The target is the cell division protein ZapA from a Hyphomicrobiaceae bacterium.

Target sequence: MIFRSMGQVSVTLNSRSYRLACEDGEEARLVELATHVKERVDALTTEFGQVGDERLLLMAALLIADELWDTREALEVQIEEATEMLRQLTEPDAPASEDDKSSGEAAKTA

Starting nanobody, numbered sequentially along the chain: QVQLVESGGGLVQAGDSLRLSCAASGRPLGLYILAWFRQAPGKEREFVAAINWLAGITYYADSVRGRFTISKDNAKNTVNLRMNSLKSEDTAIYYCAAQEMVIGRRKIPEEDYDYWGQGTQVTVSS

This is the structural model for those sequences.
Amino acid sequence: MIFRSMGQVSVTLNSRSYRLACEDGEEARLVELATHVKERVDALTTEFGQVGDERLLLMAALLIADELWDTREALEVQIEEATEMLRQLTEPDAPASEDDKSSGEAAKTA
Amino acid sequence: QVQLVESGGGLVQAGDSLRLSCAASGRPLGLYILAWFRQAPGKEREFVAAINWLAGITYYADSVRGRFTISKDNAKNTVNLRMNSLKSEDTAIYYCAAQEMVIGRRKIPEEDYDYWGQGTQVTVSS
């Protein structure tokens, strides 16, 4: 491996510090990712106590995976809604959408 | 042991907006999903919207998507439902509900929610 100048980030999870290498310029992103994990570890520790670092990290990883699944499902719904809206806008005679101009309502299904 | 108190209901006309608030207390909400359900006269209680407190991920029933917005306020420990473009069909008692996140627990069925407020009436006249 050819070594180049690398950034480093120190993160603290459950009172344990970890040093992580990253590409130069990626430090802020790595801090953001570590903060995301830390938030879940902290919530789990508050609810269940000090049940061991490995167990807490596994539980945090499972929470993050569940969030990923929920986000994927929500995205699929948004894609389906956008596809249907586009289809309705391109069909003859379709009363594609009622003009419900609420500012809080995105043009979903028309 | 989560206590939930709804507020903000009232009588409005079709096309109006209304904001409901739910004050939560009793436990830290970091591992909780908070939701709004509603029950119209003569109907079963139905899901409206939910928010994962920590992640901020939101879920909406199809009938309200695009018109209603669920949000949270960490400082006040509240969940809000901004309801725009109200229709007469939105007339119902609105309930705040909460569940503790458990892997595999669903977010929409009411039987998965353990804590419930007393409800606030929303009436939309045409």

The structures and every effect on binding described here are computed rather than measured, and reflect how a structure prediction model judges the interface.

The first variant, Ala55→Ser + Arg106→Pro + Pro109→Gly, ranks about level with the starting nanobody, which remains the parent sequence. In CDR2, serine rests against the target's Glu67 just as alanine does. Neither original CDR3 residue holds a steady contact, and of their replacements only Pro106 grazes the target, at Ala110. As the binder shifts, its Gly104 backbone gains a hydrogen bond to ZapA's Asp66 and its Arg105 a salt bridge to Glu73. These may be offset by the loss of its Lys107 salt bridges to Asp66 and Asp70 and of its Tyr59 packing against Asp70.

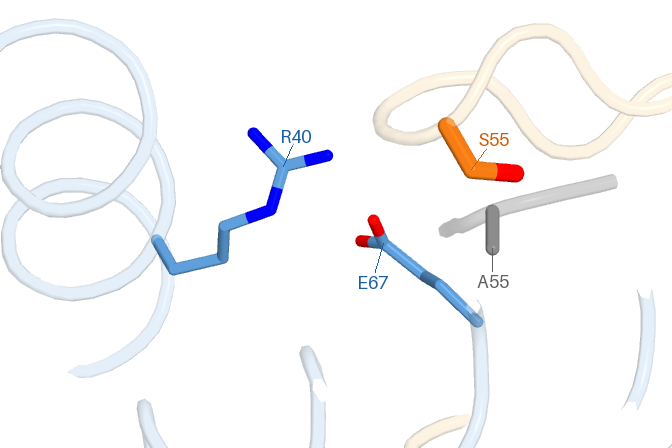
Ala55→Ser is shown with Arg40 and Glu67, the old side chain in gray, the new one in orange and these target residues in blue. Throughout, dashed lines are the polar contacts of just the one model drawn; some don't hold up in repeat predictions, and the text doesn't count them.

Arg27→Lys + Pro28→Leu + Tyr59→Phe is expected to reduce affinity. In CDR1, the salt bridge from Arg27 to the target's Glu47 gives way to a glancing contact, and Leu28 loses proline's light touch on Thr46. In CDR2, Phe59 lies against ZapA's Asp70 and Ala74 but lacks the hydroxyl to hydrogen-bond with the aspartate. The binder also moves, separating its Lys107 from Asp66. Losing polar links to three acids is a plausible cause, though no single change is isolated.

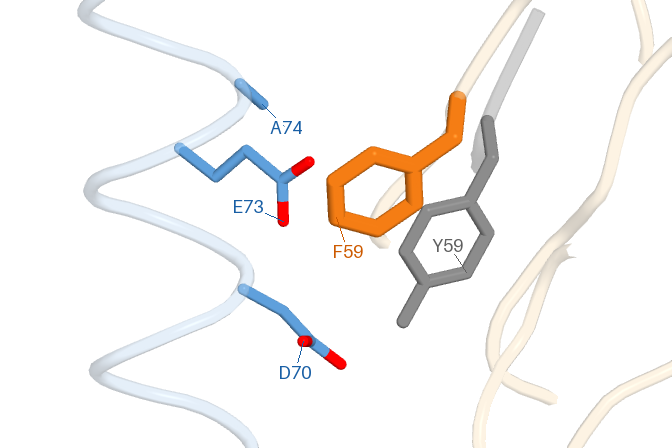
Tyr59→Phe is shown with the target's Asp70, Glu73 and Ala74.

Pro28→Asn + Gly30→Phe + Tyr59→Asn brings a large predicted loss. In the parent sequence, Pro28 and Gly30 only brush the target's Thr46 and Ala43, while Tyr59 bonds to Asp70. The variant cannot be placed reliably, so there are no new contacts to read. Replacing both a proline and a glycine could reshape CDR1, but removing the tyrosine may matter as much.

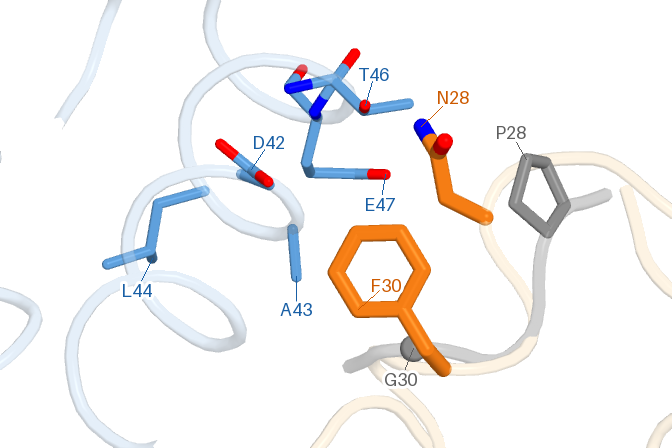
Gly30→Phe and Pro28→Asn are laid onto the earlier design's pose, beside the target's Asp42, Ala43, Leu44, Thr46 and Glu47.

Glu100→Lys is predicted to boost binding and becomes part of the parent sequence. The original CDR3 glutamate presses against the target's Glu47, putting two negative charges side by side. Lysine keeps the packing and, with a shift in pose, forms a salt bridge there. Turning repulsion into attraction is the likely source of the gain.

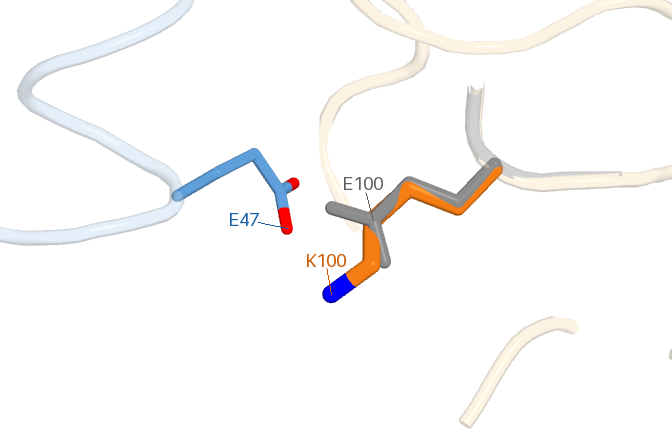
Glu100→Lys is shown at the target's Glu47, with the old binder laid onto the new pose.

Gly30→Asn + Asn52→Ile + Ile57→Val ranks far worse than this new parent sequence. Beforehand, Gly30 and CDR2's Asn52 merely skim ZapA's Ala43 and Glu67, and Ile57 leans on Glu67 and Asp70. Afterwards no dependable binding orientation emerges. Those modest contacts do not explain so large a drop, and the three changes cannot be separated.

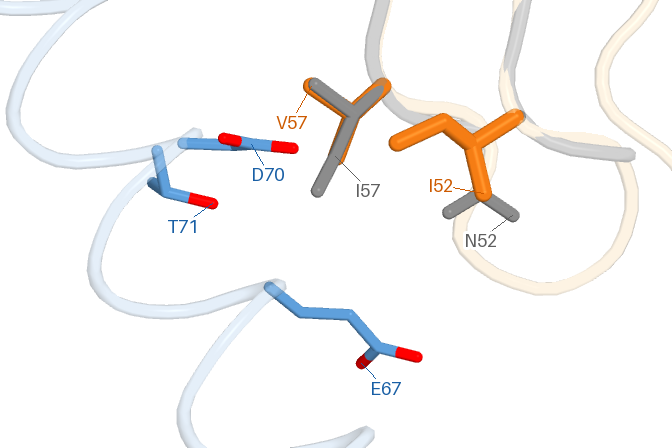
Ile57→Val and Asn52→Ile are laid onto the earlier design's pose, near the target's Glu67, Asp70 and Thr71.

The variant Arg27→Leu + Ala55→Gly + Tyr59→Ser is expected to be a much weaker binder. It removes the charge that pairs with the target's Glu47, the methyl group that meets Glu67, and the phenol that bonds to Asp70 and touches Thr109. The model finds no convincing complex, perhaps because CDR1 and CDR2 lose their footing together.

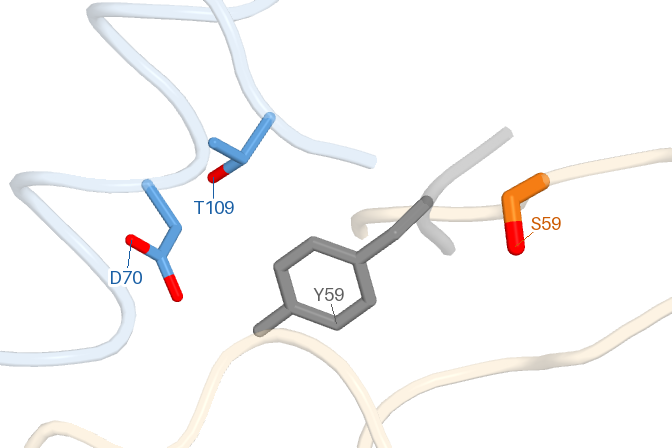
Tyr59→Ser is shown with the target's Asp70 and Thr109.

Asn52→Arg leaves predicted binding about the same and is not kept. Where asparagine hardly reaches the target's Glu67, arginine lies along it and forms salt bridges with Asp66 and Asp70. However, the binder's Lys107 gives up its bridges to those same aspartates, and Tyr59 loses its packing against Asp70. One cation appears to take over from another with little net benefit.

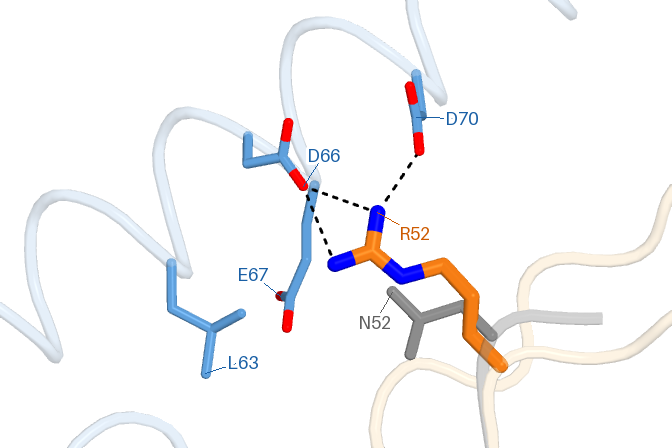
Asn52→Arg is shown with the target's Leu63, Asp66, Glu67 and Asp70.

Pro28→Ala + Tyr59→Leu + Lys100→Leu is predicted to diminish binding. In the altered pose, Ala28 settles against ZapA's Thr46 and Glu47, and the binder's Arg27 and Ile103 add contacts with Thr46 and Asp66, respectively. But Leu59 has no lasting contact, Leu100 cannot pair with Glu47, and Lys107 lets go of Asp66. The added contacts seem a poor exchange for these bonds to carboxylates.

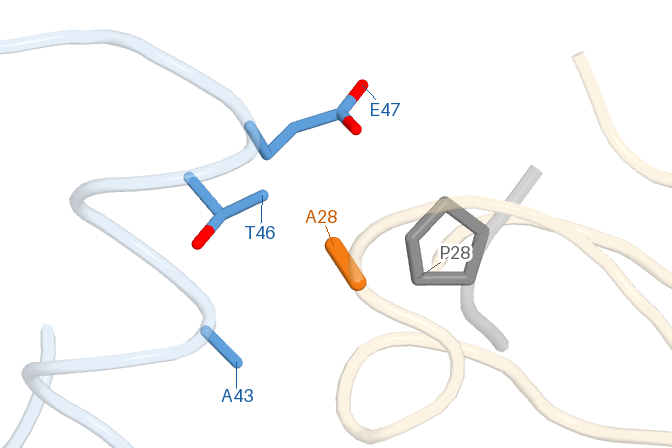
Pro28→Ala is shown with the target's Ala43, Thr46 and Glu47.

Lys107→Phe gives a predicted loss. This CDR3 lysine bridges the target's Asp66 and Asp70, whereas phenylalanine finds no steady partner and the binder moves. Unlike the Asn52→Arg variant, this one supplies no substitute cation, which suggests that the aspartate pair needs a positive charge nearby.

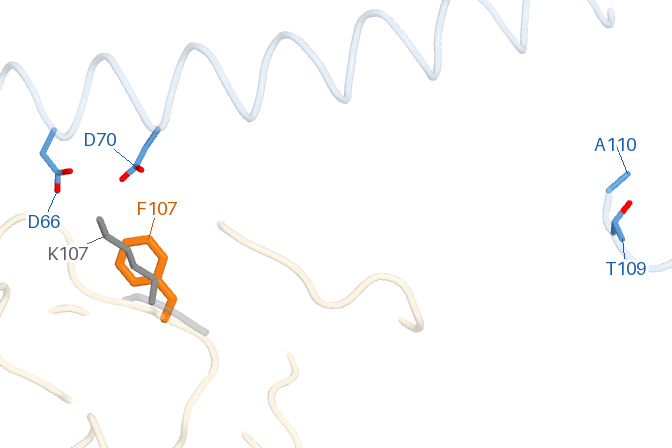
Lys107→Phe is shown with the target's Asp66, Asp70, Thr109 and Ala110.

With Ile108→Met, expected affinity is essentially unchanged, and the parent sequence stands. The CDR3 isoleucine touches Ala110 at the very end of ZapA, while methionine touches the target's Ala107 and Lys108. Trading contacts along this probably flexible tail seems to matter little.

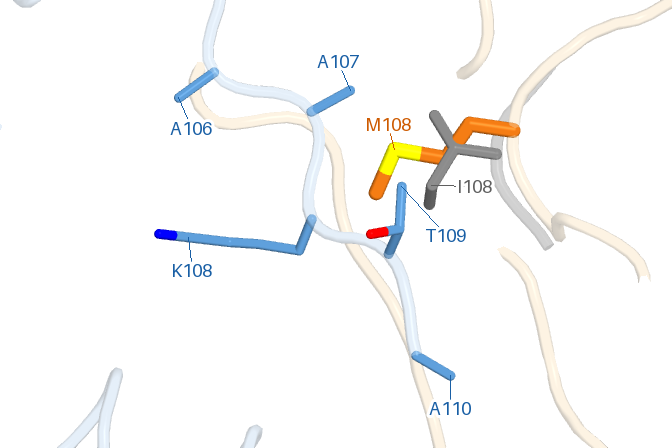
Ile108→Met is shown with the target's Ala106 through Ala110.

Arg106→Leu ranks far worse. The CDR3 arginine has no persistent contact with ZapA, yet the leucine variant cannot be positioned with confidence, so the contacts offer no explanation. Nor is lost charge a sufficient answer, since proline was tolerated here in the first variant, albeit alongside other changes.

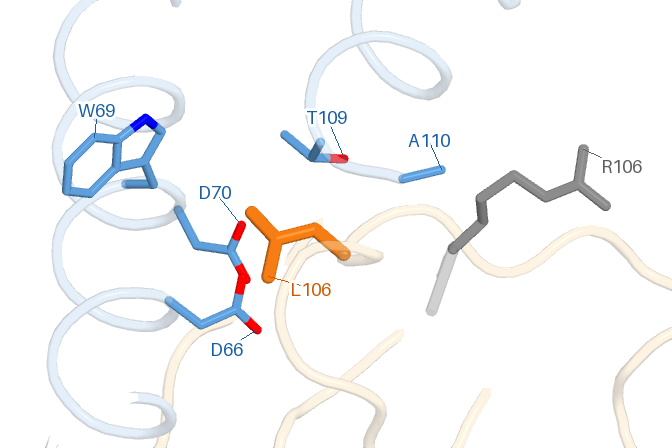
Arg106→Leu is laid onto the earlier design's pose, with the target's Asp66, Trp69, Asp70, Thr109 and Ala110.

Tyr59→Asp is expected to reduce affinity sharply. Tyrosine hydrogen-bonds to the target's Asp70 and lies against both it and Thr109, and with aspartate the complex has no well-defined arrangement. A short acid gives up the ring and its reach, and would probably be repelled by Asp70 as well.

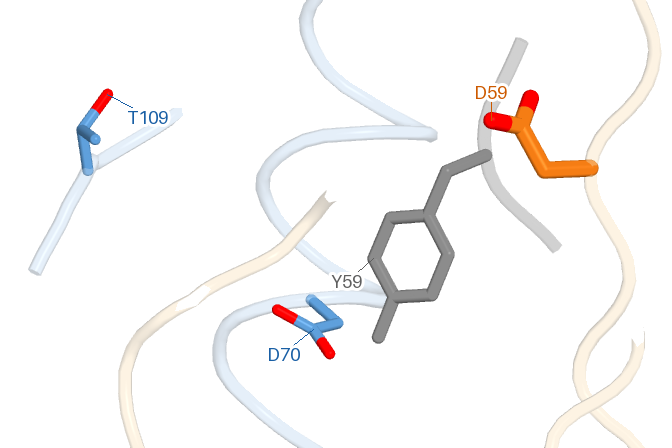
Tyr59→Asp is shown with the target's Asp70 and Thr109.

The variant Arg27→His + Asn52→Arg + Met101→Trp is expected to be a stronger binder, and all three changes carry forward. His27 replaces the salt bridge to the target's Glu47 with a hydrogen bond and packing. Arg52 again bridges Asp66 and Asp70, and in CDR3, where methionine only grazes Leu63, Trp101 donates a hydrogen bond to Asp66. The pose adjusts, bringing the binder's Leu31 onto Leu63 and its Gly104 backbone to Asp66, while its Ile57, Tyr59 and framework Arg65 each lose a contact. Since Arg52 alone was neutral, the gain presumably needs His27, Trp101 or the combination.

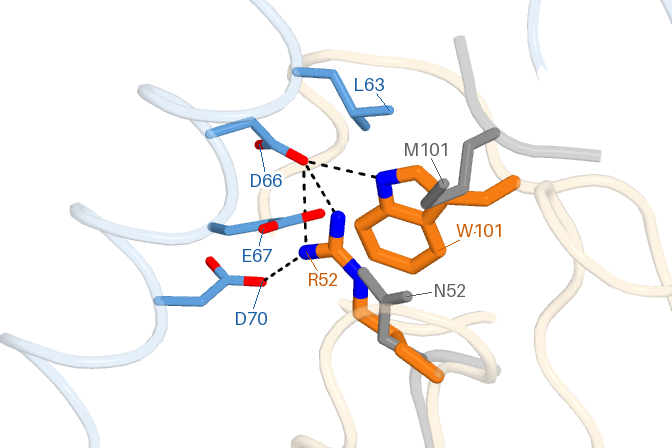
Asn52→Arg and Met101→Trp are shown with the target's Leu63, Asp66, Glu67 and Asp70.

Pro28→Ile ranks worse than the updated parent sequence. Proline by now sits against the target's Thr46, whereas isoleucine only skims Glu47. The binder resettles, gaining contacts from its Arg52 and Ile57 to Glu67 and from Trp101 to Leu63, but losing those from Ile103 to Leu63 and from Gly104 to Asp66. A compact residue may fit best here, as alanine also lay against Thr46 and leucine did not.

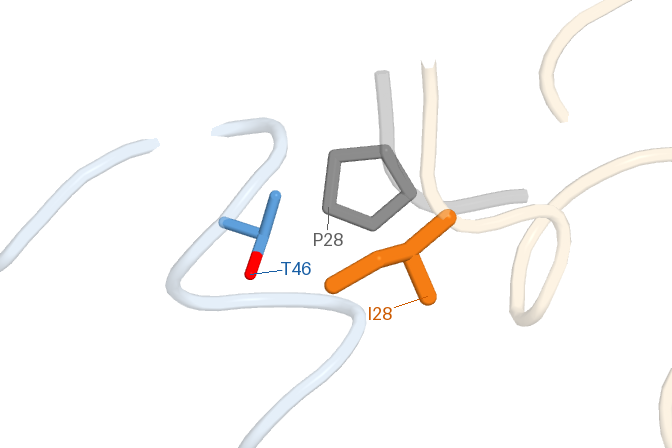
Pro28→Ile is shown with the target's Thr46.

Asp112→Asn is expected to enhance affinity and joins the parent sequence. Neither residue at this CDR3 position makes steady contact with ZapA. The pose changes so that the binder's Arg52 and Ile57 meet Glu67 and its Tyr59 lies against Asp70, while Leu31 and Ile103 leave Leu63 and Gly104 releases Asp66. Much of that also happened with Pro28→Ile, so it hardly explains the gain. Removing a negative charge from a binder facing an acidic surface may help at longer range.

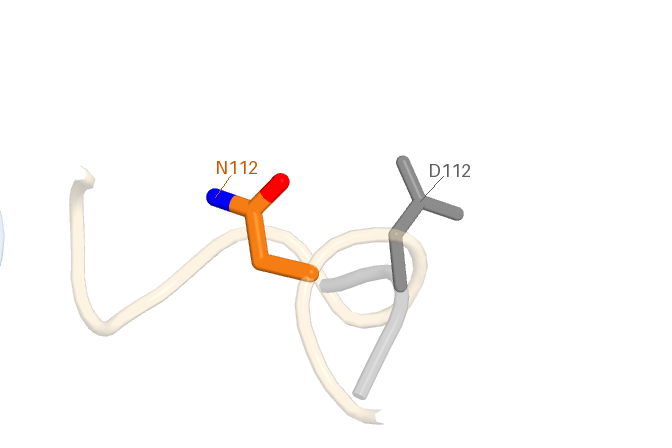
Asp112→Asn is shown with the old binder laid onto the new pose and no target residue close enough to draw.

Leu31→Tyr + Leu54→Ile + Arg106→Lys is predicted to diminish binding greatly. In CDR1, Tyr31 keeps leucine's contacts with the target's Leu44, Glu47 and Phe48 but loses Ala43. In CDR2, Ile54 meets Glu39 and Arg40 as before, while Lys106 drops arginine's faint contact with ZapA's tail. The binder shifts, and its His27 no longer lies against Glu47. Tyrosine may be too bulky for this patch, but these small differences do not account for the size of the loss.

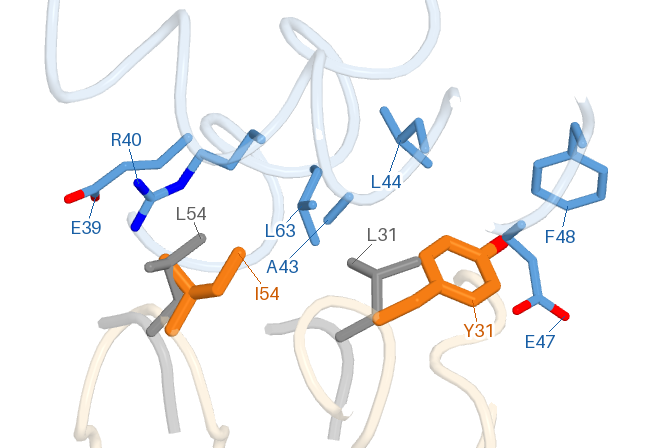
Leu31→Tyr and Leu54→Ile are shown with the target's Glu39, Arg40, Ala43, Leu44, Glu47, Phe48 and Leu63.

Arg52→Phe + Leu54→Thr + Gly104→Phe produces a large predicted loss. Phe52 rests on the target's Leu63 and Glu67 but cannot form arginine's salt bridges. The smaller Thr54 keeps Arg40 and loses Glu39, and Phe104 scarcely reaches Asp66. The binder's Lys107 regains its bridge to Asp66, while His27 loses packing against Glu47. Removing the cation at position 52 may contribute, though the other two changes could matter as much.

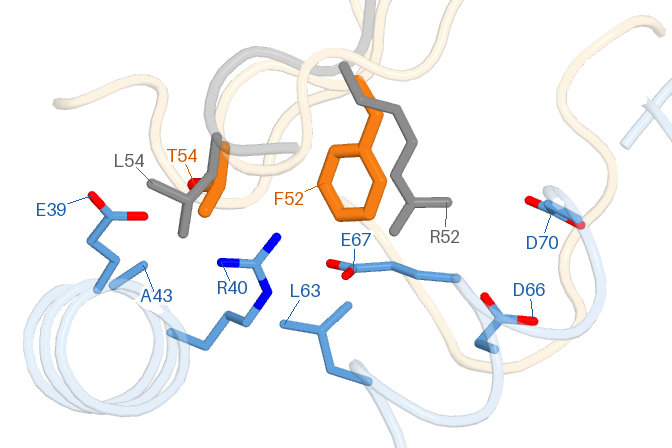
Arg52→Phe and Leu54→Thr are shown with the target's Glu39, Arg40, Ala43, Leu63, Asp66, Glu67 and Asp70.

The best design overall carries Arg27→His + Asn52→Arg + Glu100→Lys + Met101→Trp + Asp112→Asn. It ranks far better than the start, and its interface is predicted with moderate confidence.

Final sequence: QVQLVESGGGLVQAGDSLRLSCAASGHPLGLYILAWFRQAPGKEREFVAAIRWLAGITYYADSVRGRFTISKDNAKNTVNLRMNSLKSEDTAIYYCAAQKWVIGRRKIPEENYDYWGQGTQVTVSS

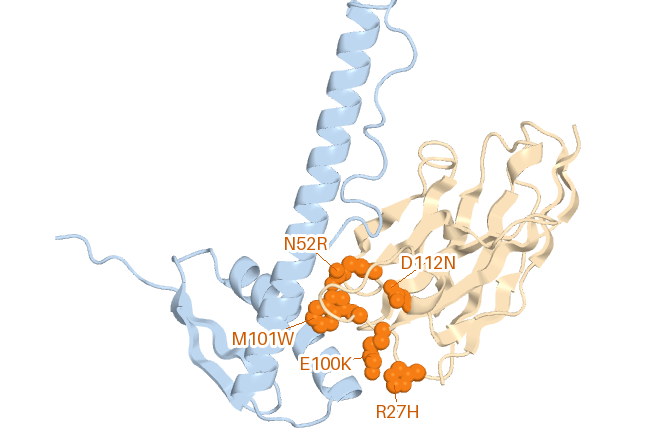
The whole final complex is shown with the target in pale blue, the binder in pale orange and the side chains that differ from the start as orange spheres.

The predictions favor a binder that meets ZapA's acidic helices with positive charges and hydrogen-bond donors. At the target's Glu47, that means lysine at binder position 100 and a donor such as histidine or arginine at 27. At Asp66 and Asp70, it means a cation from position 107 or 52, with tyrosine at 59 supplying both a ring and a hydroxyl. The best design has both cations and the indole donor of Trp101, although adding Arg52 alone brings no predicted gain. Around these polar links, it keeps a compact Pro28 against the target's Thr46, Leu31 on the patch of Ala43, Leu44 and Phe48, Leu54 along Glu39 and Arg40, and Ala55 and Ile57 against Glu67.

The predictions disfavor acids at binder positions 59 and 100, and even at 112, which makes no steady contact. They also disfavor trading the interface lysines for hydrophobic residues, placing a bulky side chain at 28 or putting leucine at 106, and every variant that replaces Tyr59 ranks worse. A new contact is expected to help little if it merely displaces an existing bond to one of the target's carboxylates.